# Design review: a nanobody against a human MAM domain

## The starting design and how it sits

The starting design is a 122-residue nanobody (VHH) modelled against a MAM domain of human MAM and LDL-receptor class A domain-containing protein 1. All structures and outcomes here are computed predictions, untested by experiment.

Target sequence: QACGFEFDMCEWTSEASAGQISWMRTKAREIPAFESTPQQDQGGDDEGYYVWVGAKHGFTLNHLDSRAYLNSSVCHCLGKSCHLQFYYAMESSVLRVRLYNNKEEEIFWTYNISTHSQWVKADVLIPEDLKTFKIIFEGTLLSQRSFIALDHLWVYACGQ

Starting design: QVQLVESGGGLVQAGGSLRLSCAASGRTSRIEEMAWFRRAPGKEREFVAAIDLDVGVTYYTDSVKGRFTISRDHAKNTVSLQMNSLRPEDTAVYYCAALFWNLTNFEFEPSWGQGTRVTVSA

Modelled complex:
Amino acid sequence: QACGFEFDMCEWTSEASAGQISWMRTKAREIPAFESTPQQDQGGDDEGYYVWVGAKHGFTLNHLDSRAYLNSSVCHCLGKSCHLQFYYAMESSVLRVRLYNNKEEEIFWTYNISTHSQWVKADVLIPEDLKTFKIIFEGTLLSQRSFIALDHLWVYACGQ
Amino acid sequence: QVQLVESGGGLVQAGGSLRLSCAASGRTSRIEEMAWFRRAPGKEREFVAAIDLDVGVTYYTDSVKGRFTISRDHAKNTVSLQMNSLRPEDTAVYYCAALFWNLTNFEFEPSWGQGTRVTVSA
Repeated sequence: QACGFEFDMCEWTSEASAGQISWMRTKAREIPAFESTPQQDQGGDDEGYYVWVGAKHGFTLNHLDSRAYLNSSVCHCLGKSCHLQFYYAMESSVLRVRLYNNKEEEIFWTYNISTHSQWVKADVLIPEDLKTFKIIFEGTLLSQRSFIALDHLWVYACGQ
Repeated sequence: QVQLVESGGGLVQAGGSLRLSCAASGRTSRIEEMAWFRRAPGKEREFVAAIDLDVGVTYYTDSVKGRFTISRDHAKNTVSLQMNSLRPEDTAVYYCAALFWNLTNFEFEPSWGQGTRVTVSA
């Protein structure tokens, strides 16, 4: 089932070591007003929720501490092909989607183009040889007006 | 392991330019970003510039935007920092860093060079 964040974080956990930023489940209309921050969730509801990481007023760029991690539980791919689907909105930031299964080689996808307050759908095909994996959303903020928002995270054909 | 060797530091008058270079050797295929940090006397190490090696996005701290340019030479595993319009406030030891995603503990970790000194005189 897709996670729309309307009630909780589902199986997603926000990992923050000693860093100052983290992914937070937030109601759309309660987010501090940046020009390009979505004021509605991906379904158009200003009372809806999504997860968000962004620069706050007075944010000082520290490249090592400007990253936030959102992790799935372990996913077991049940079919011939599994897909990760999600919606994102972003400004002045880098979103990297990482797959991890203890191999030395890392598989990831990178999104770094401003969405101009629009929600964009992503559909990532999981390599067929990966049957067990974790998904990590890494957000990197580049400026004081940076944000990344995610909604409706879904791993199709993934079991518990 | 990755080894990083910086070069190009020195003494320059305010308004001048320097070009720093960082050569990476060893297990370089897993480097995701190359970056420059600096440590001024009595201060903490601070971020200066970075370049993402996958998509080429560059990052700069505000005080150097428009004056410094980071670039990469794919053929040589070399990252350069072109530093123009230098100010006395840019005086520092400049460190090259290679940034890796640590597959064991899921942390983004730097490997550091030894640093090269830049002194900008008034």

Numbering runs sequentially along each chain and follows no antibody scheme. The nanobody lies across several target strands and their adjoining loops. Its Glu32 and Glu33 in CDR1 and Asp52 in CDR2 form salt bridges with a basic patch made of target Arg67, Arg96 and Arg98. CDR3 covers target Tyr69, Tyr100 and Ile136, while framework and CDR residues gather around target His63 and Leu64.

## CDR1 and CDR3 around target Glu106

The first step changes binder Arg30 to Gly in CDR1. The arginine donates a hydrogen bond to the backbone of target Glu104. In predicted binding, the variant is probably indistinguishable from the parent sequence, meaning the best design so far. Glycine makes no lasting contact, which suggests that the bond is worth little. The parent keeps Arg30.

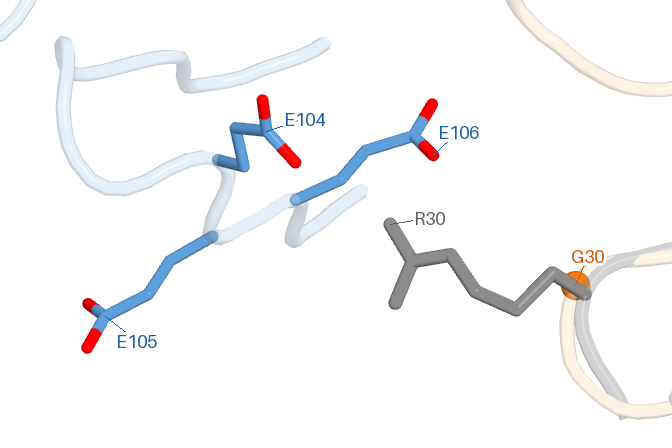
Binder Arg30 to Gly near target Glu104, Glu105 and Glu106, with the old side chain gray, the new residue orange and target residues blue. In every panel, a dashed line is a polar contact in that particular model; the description keeps to bonds found in a majority of the models.

The next step changes binder Trp101 to Met in CDR3. The tryptophan rests against target Tyr69, Arg98, Glu106 and Ile136 and hydrogen-bonds to Glu106. Given this replacement, the variant is expected to surpass the parent sequence by a wide margin, and Met101 is carried forward.

Methionine only grazes target Tyr69 and Glu138, and the nanobody shifts. Binder Asp54 now meets target Arg96, and binder Tyr59 trades target Leu142 for Leu61 and Asn62, while some other packing is lost. The bulky indole may have held the binder in a poorer pose despite its many contacts.

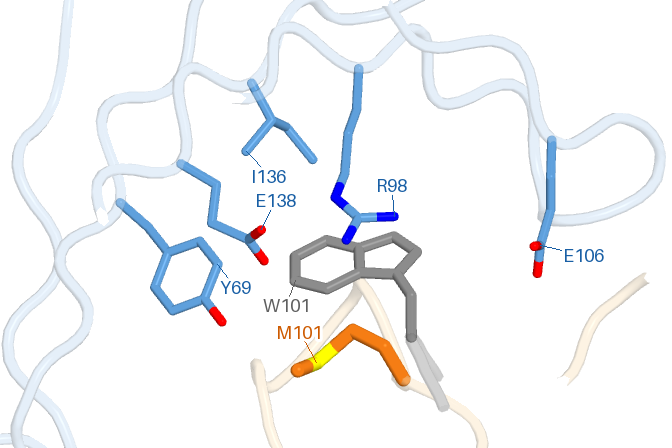
Binder Trp101 to Met, with target Tyr69, Arg98, Glu106, Ile136 and Glu138.

## CDR2 and CDR3 across the strands

In CDR2, binder Val55 to Thr alters a residue in light contact with target Val94, Arg96, Thr110 and Asn112. After this replacement, the nanobody is predicted to bind far more loosely, so Val55 stays. Threonine keeps those contacts except Asn112, and salt bridges rearrange elsewhere. The two side chains are similar in shape, so the cost may come from placing a hydroxyl beside nonpolar target Val94, though the contacts hardly explain so large a loss.

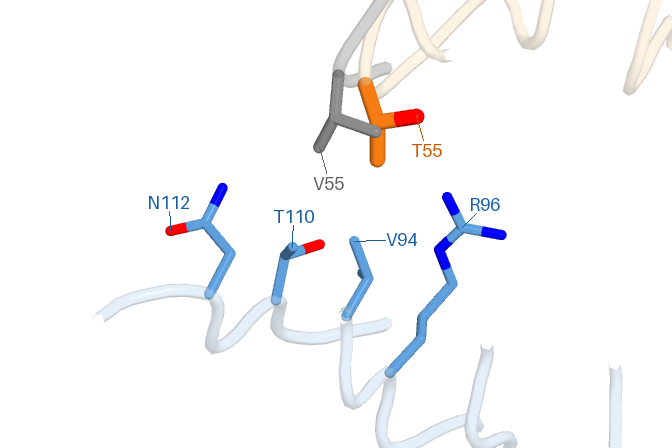
Binder Val55 to Thr, with target Val94, Arg96, Thr110 and Asn112.

Binder Phe106 to Asn replaces a CDR3 ring that lies against target Glu15, Tyr69, Asn71 and Ile136. Modelled engagement of the target persists about unchanged, and the parent keeps Phe106. Asparagine retains only the Tyr69 contact, while binder Thr104 switches from packing against target Tyr100 to hydrogen-bonding with it. Either the ring contributes little or its neighbours compensate.

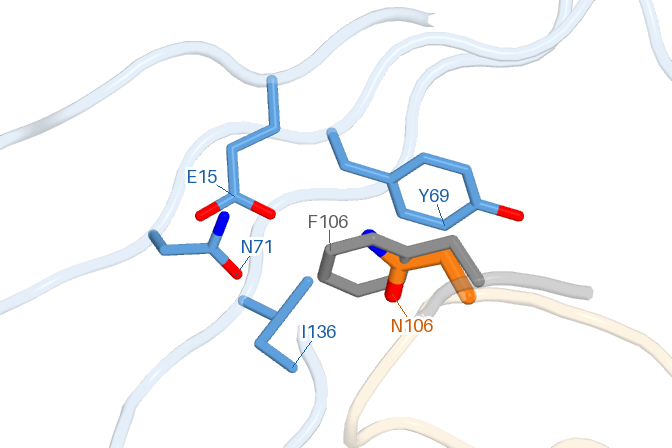
Binder Phe106 to Asn, with target Glu15, Tyr69, Asn71 and Ile136.

Binder Met101 to Leu revisits the CDR3 residue that skims target Tyr69 and Glu138. This replacement raises predicted affinity slightly, and Leu101 joins the parent sequence. Leucine brushes the same pair, along with target Arg67 and Arg98. It may suit the space a little better than flexible methionine while still avoiding the bulk of tryptophan.

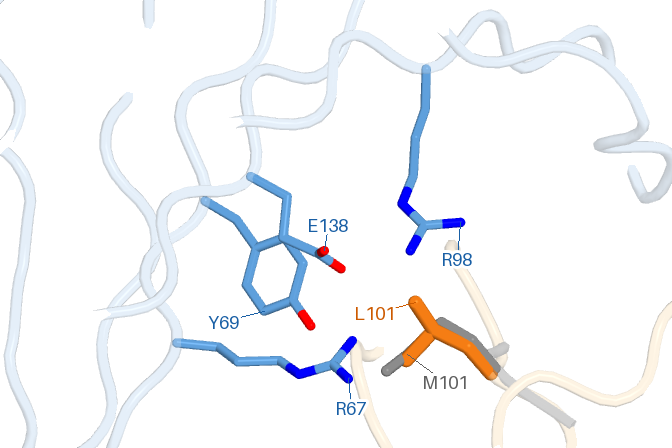
Binder Met101 to Leu, with target Arg67, Tyr69, Arg98 and Glu138.

## CDR2 beside the target's His63 loop

Binder Ala50 to Gln lengthens a CDR2 side chain that just reaches target His63. The prediction flags this variant as probably looser than the parent sequence, which keeps Ala50. Glutamine makes fuller contact with His63, but binder Glu33 loses its hydrogen bond to that histidine and binder Asp54 its packing against target Arg96. The longer side chain plausibly disturbs an arrangement that alanine leaves room for.

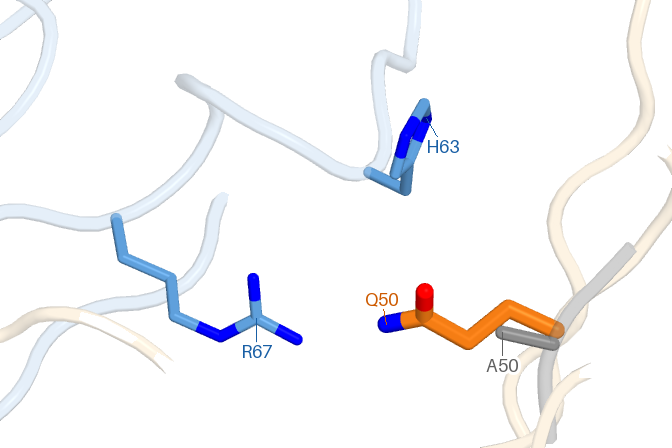
Binder Ala50 to Gln, with target His63 and Arg67.

Farther along CDR2, binder Thr58 to Met changes a residue at the fringe of target Leu61. With this replacement, the variant is expected to edge past the parent sequence in binding, and Met58 is carried forward. Methionine has the same marginal contact, so the contacts do not explain the slight gain.

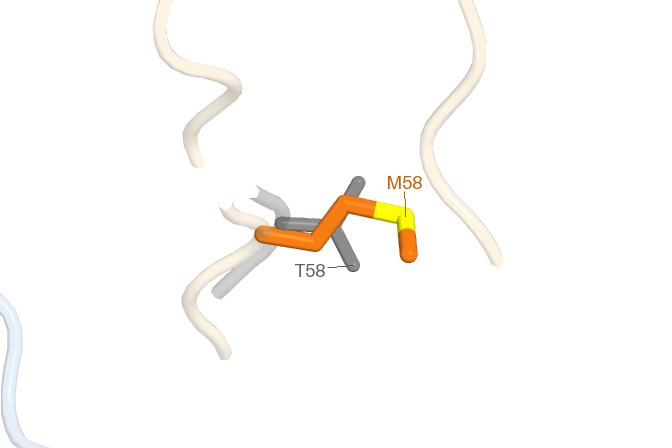
Binder Thr58 to Met, with no target residue close enough to be drawn.

## The CDR1 and CDR3 flanks

Binder Arg30 to Gly comes up again, now in a parent whose arginine only skirts target Glu105 and Glu106. After the replacement, the modelled nanobody likely binds as before, and Arg30 stays. Glycine remains just within reach of Glu106, and binder Glu32 gains a salt bridge to target Arg96. The arginine appears dispensable in both backgrounds.

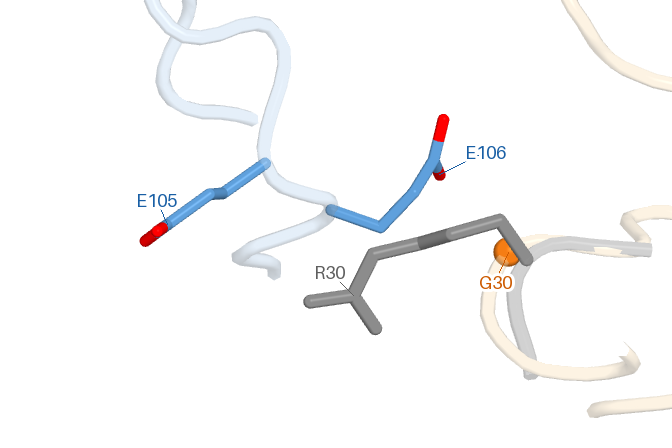
Binder Arg30 to Gly, with target Glu105 and Glu106.

Binder Phe106 to Leu puts an aliphatic side chain where the ring meets target Glu15, Tyr69, Asn71 and Ile136. Computed engagement holds roughly steady, and the parent is unchanged. Leucine keeps Glu15 and Tyr69, and the backbone of binder Leu103 gains a hydrogen bond to target Tyr100. As with asparagine, the result suggests that this position needs no aromatic ring.

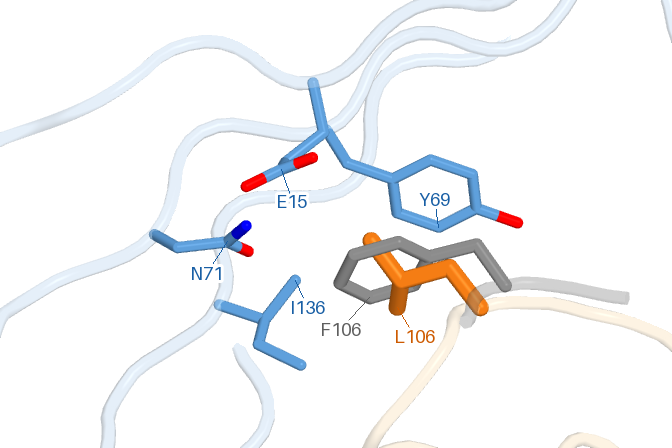
Binder Phe106 to Leu, with target Glu15, Tyr69, Asn71 and Ile136.

## Around target His63, Leu64 and Arg67

The next step changes binder Phe108 to Asn in CDR3, where the ring sits against target His63, Leu64 and Arg67. This replacement lowers predicted affinity sharply, and the binder keeps Phe108. The variant cannot be placed reliably on the target, so there are no new contacts to interpret. The ring probably anchors the pose by spanning the loop and the neighbouring strand, which a small polar amide is poorly equipped to do.

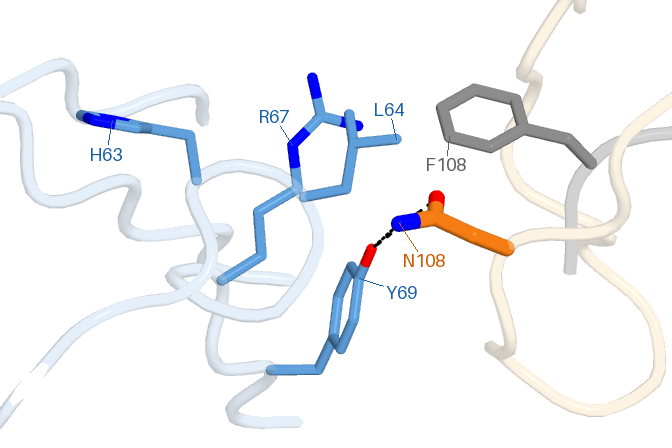
Binder Phe108 to Asn, with target His63, Leu64, Arg67 and Tyr69.

In CDR1, binder Glu33 to Phe replaces a carboxylate that hydrogen-bonds to target His63 and forms a salt bridge with target Arg67. The variant is modelled as slightly looser than the parent sequence, so Glu33 stays. Phenylalanine lies against target Leu64 and Arg67, and binder Glu32 picks up a salt bridge to Arg67. These gains may offset much of the lost polar pairing.

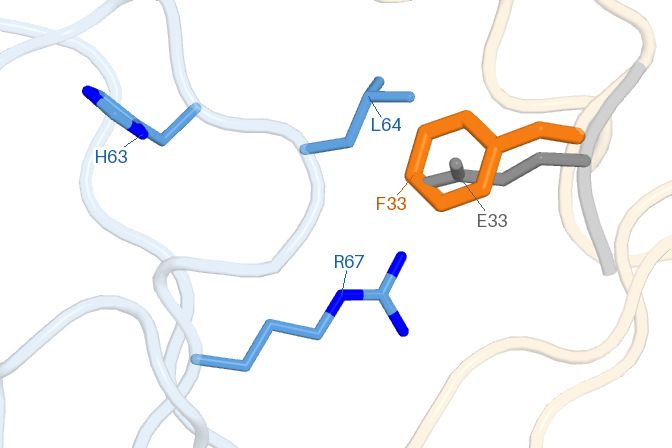
Binder Glu33 to Phe, with target His63, Leu64 and Arg67.

Binder Leu99 to Asn alters a CDR3 residue in glancing contact with target His63. Given this replacement, the variant is expected to fall short of the parent sequence, which keeps Leu99. Asparagine touches His63 just as lightly, but binder Glu33 and Tyr59 lose their polar links to target Arg67, while CDR1 gains others along the target's acidic stretch. Leucine may help indirectly, by supporting the shape of the binding loops.

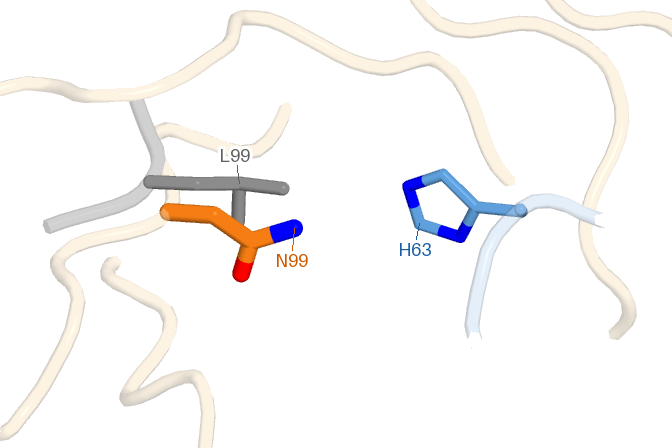
Binder Leu99 to Asn, with target His63.

## The edges at target Leu61 and Asn71

Binder Met58 to Tyr returns to the CDR2 position that grazes target Leu61. After this replacement, the nanobody is predicted to bind more loosely, and Met58 stays. Tyrosine makes the same faint contact, while binder Tyr59 loses its hydrogen bond to target Arg67 and other contacts reshuffle. Threonine, methionine and tyrosine all meet the target alike, so their differences probably arise within the binder.

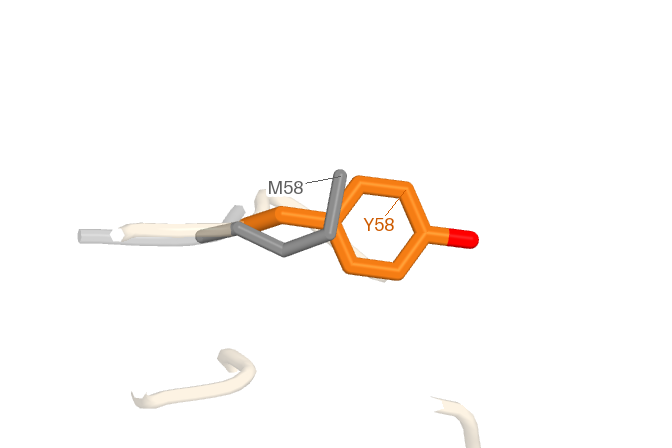
Binder Met58 to Tyr, with no target residue near enough to be drawn.

Binder Phe106 to Tyr adds a hydroxyl to the CDR3 ring lying on target Glu15, Tyr69, Asn71 and Ile136. Predicted engagement stays about level, and the parent keeps Phe106. Tyrosine preserves those contacts, reaches target Ser17 and hydrogen-bonds to Asn71. The new bond may only repay the cost of displacing water, at a position where fewer contacts also make little difference.

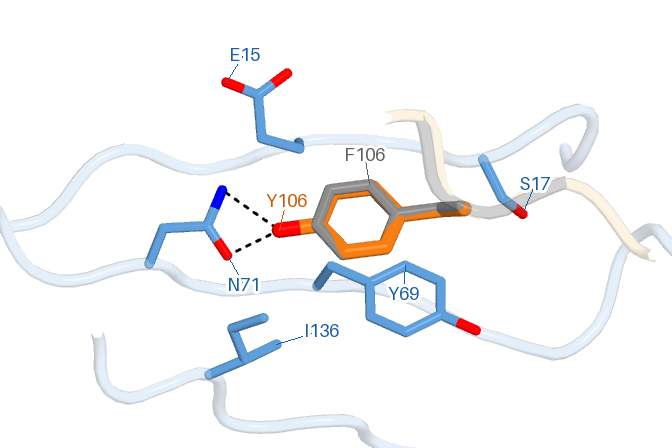
Binder Phe106 to Tyr, with target Glu15, Ser17, Tyr69, Asn71 and Ile136.

Binder Val57 to Phe enlarges a CDR2 side chain resting on target Leu142. This replacement leaves predicted affinity about unchanged, so Val57 stays. The ring keeps Leu142 and adds target Leu61, but binder Glu33 and Tyr59 lose their hydrogen bonds to target His63 and Arg67, respectively. The added packing and new CDR1 salt bridges may roughly balance those losses.

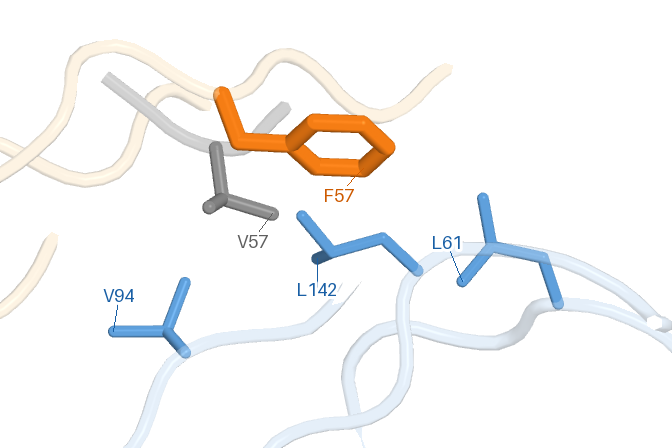
Binder Val57 to Phe, with target Leu61, Val94 and Leu142.

## The whole interface

The highest-ranked design differs from the start by Thr58 to Met and Trp101 to Leu, the latter by way of methionine. It is predicted to bind far better than the starting design, and its interface is modelled with confidence.

Final design: QVQLVESGGGLVQAGGSLRLSCAASGRTSRIEEMAWFRRAPGKEREFVAAIDLDVGVMYYTDSVKGRFTISRDHAKNTVSLQMNSLRPEDTAVYYCAALFLNLTNFEFEPSWGQGTRVTVSA

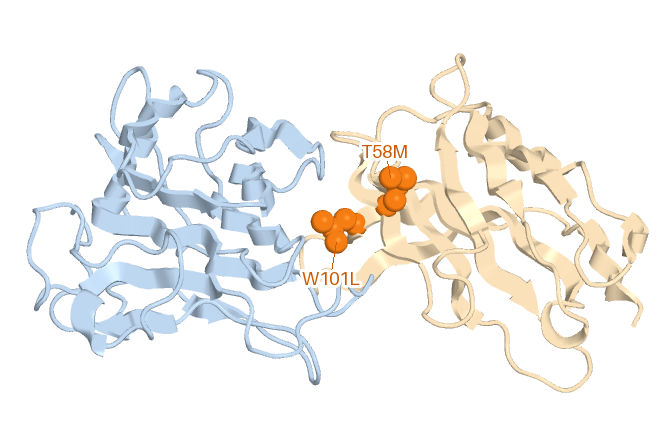
The whole final complex, with the target pale blue, the binder pale orange and the side chains that differ from the start as orange spheres.

The predictions favor a binder that meets the target's arginines with acidic side chains and surrounds its His63 loop with aromatic ones. Binder Glu32 pairs with target Arg98, binder Glu33 with target Arg67, and binder Asp52 and Asp54 with target Arg96. Of these acids, only Glu33 is probed, and it is slightly preferred over phenylalanine. Binder Phe47, Tyr59 and Phe108 line the loop, with direct evidence of importance for Phe108.

Elsewhere on the binder, the predictions favor a medium-sized nonpolar residue at 101, valine at 55, leucine at 99, a small side chain at 50 and, modestly, methionine at 58. Positions 30, 57 and 106 tolerate the replacements tried. They argue most strongly against tryptophan at 101, threonine at 55 and asparagine at 108, and also against glutamine at 50, asparagine at 99 and tyrosine at 58. Added contact alone does not reliably improve predicted binding on this surface, and nonpolar residues that scarcely reach the target can be among those most worth keeping.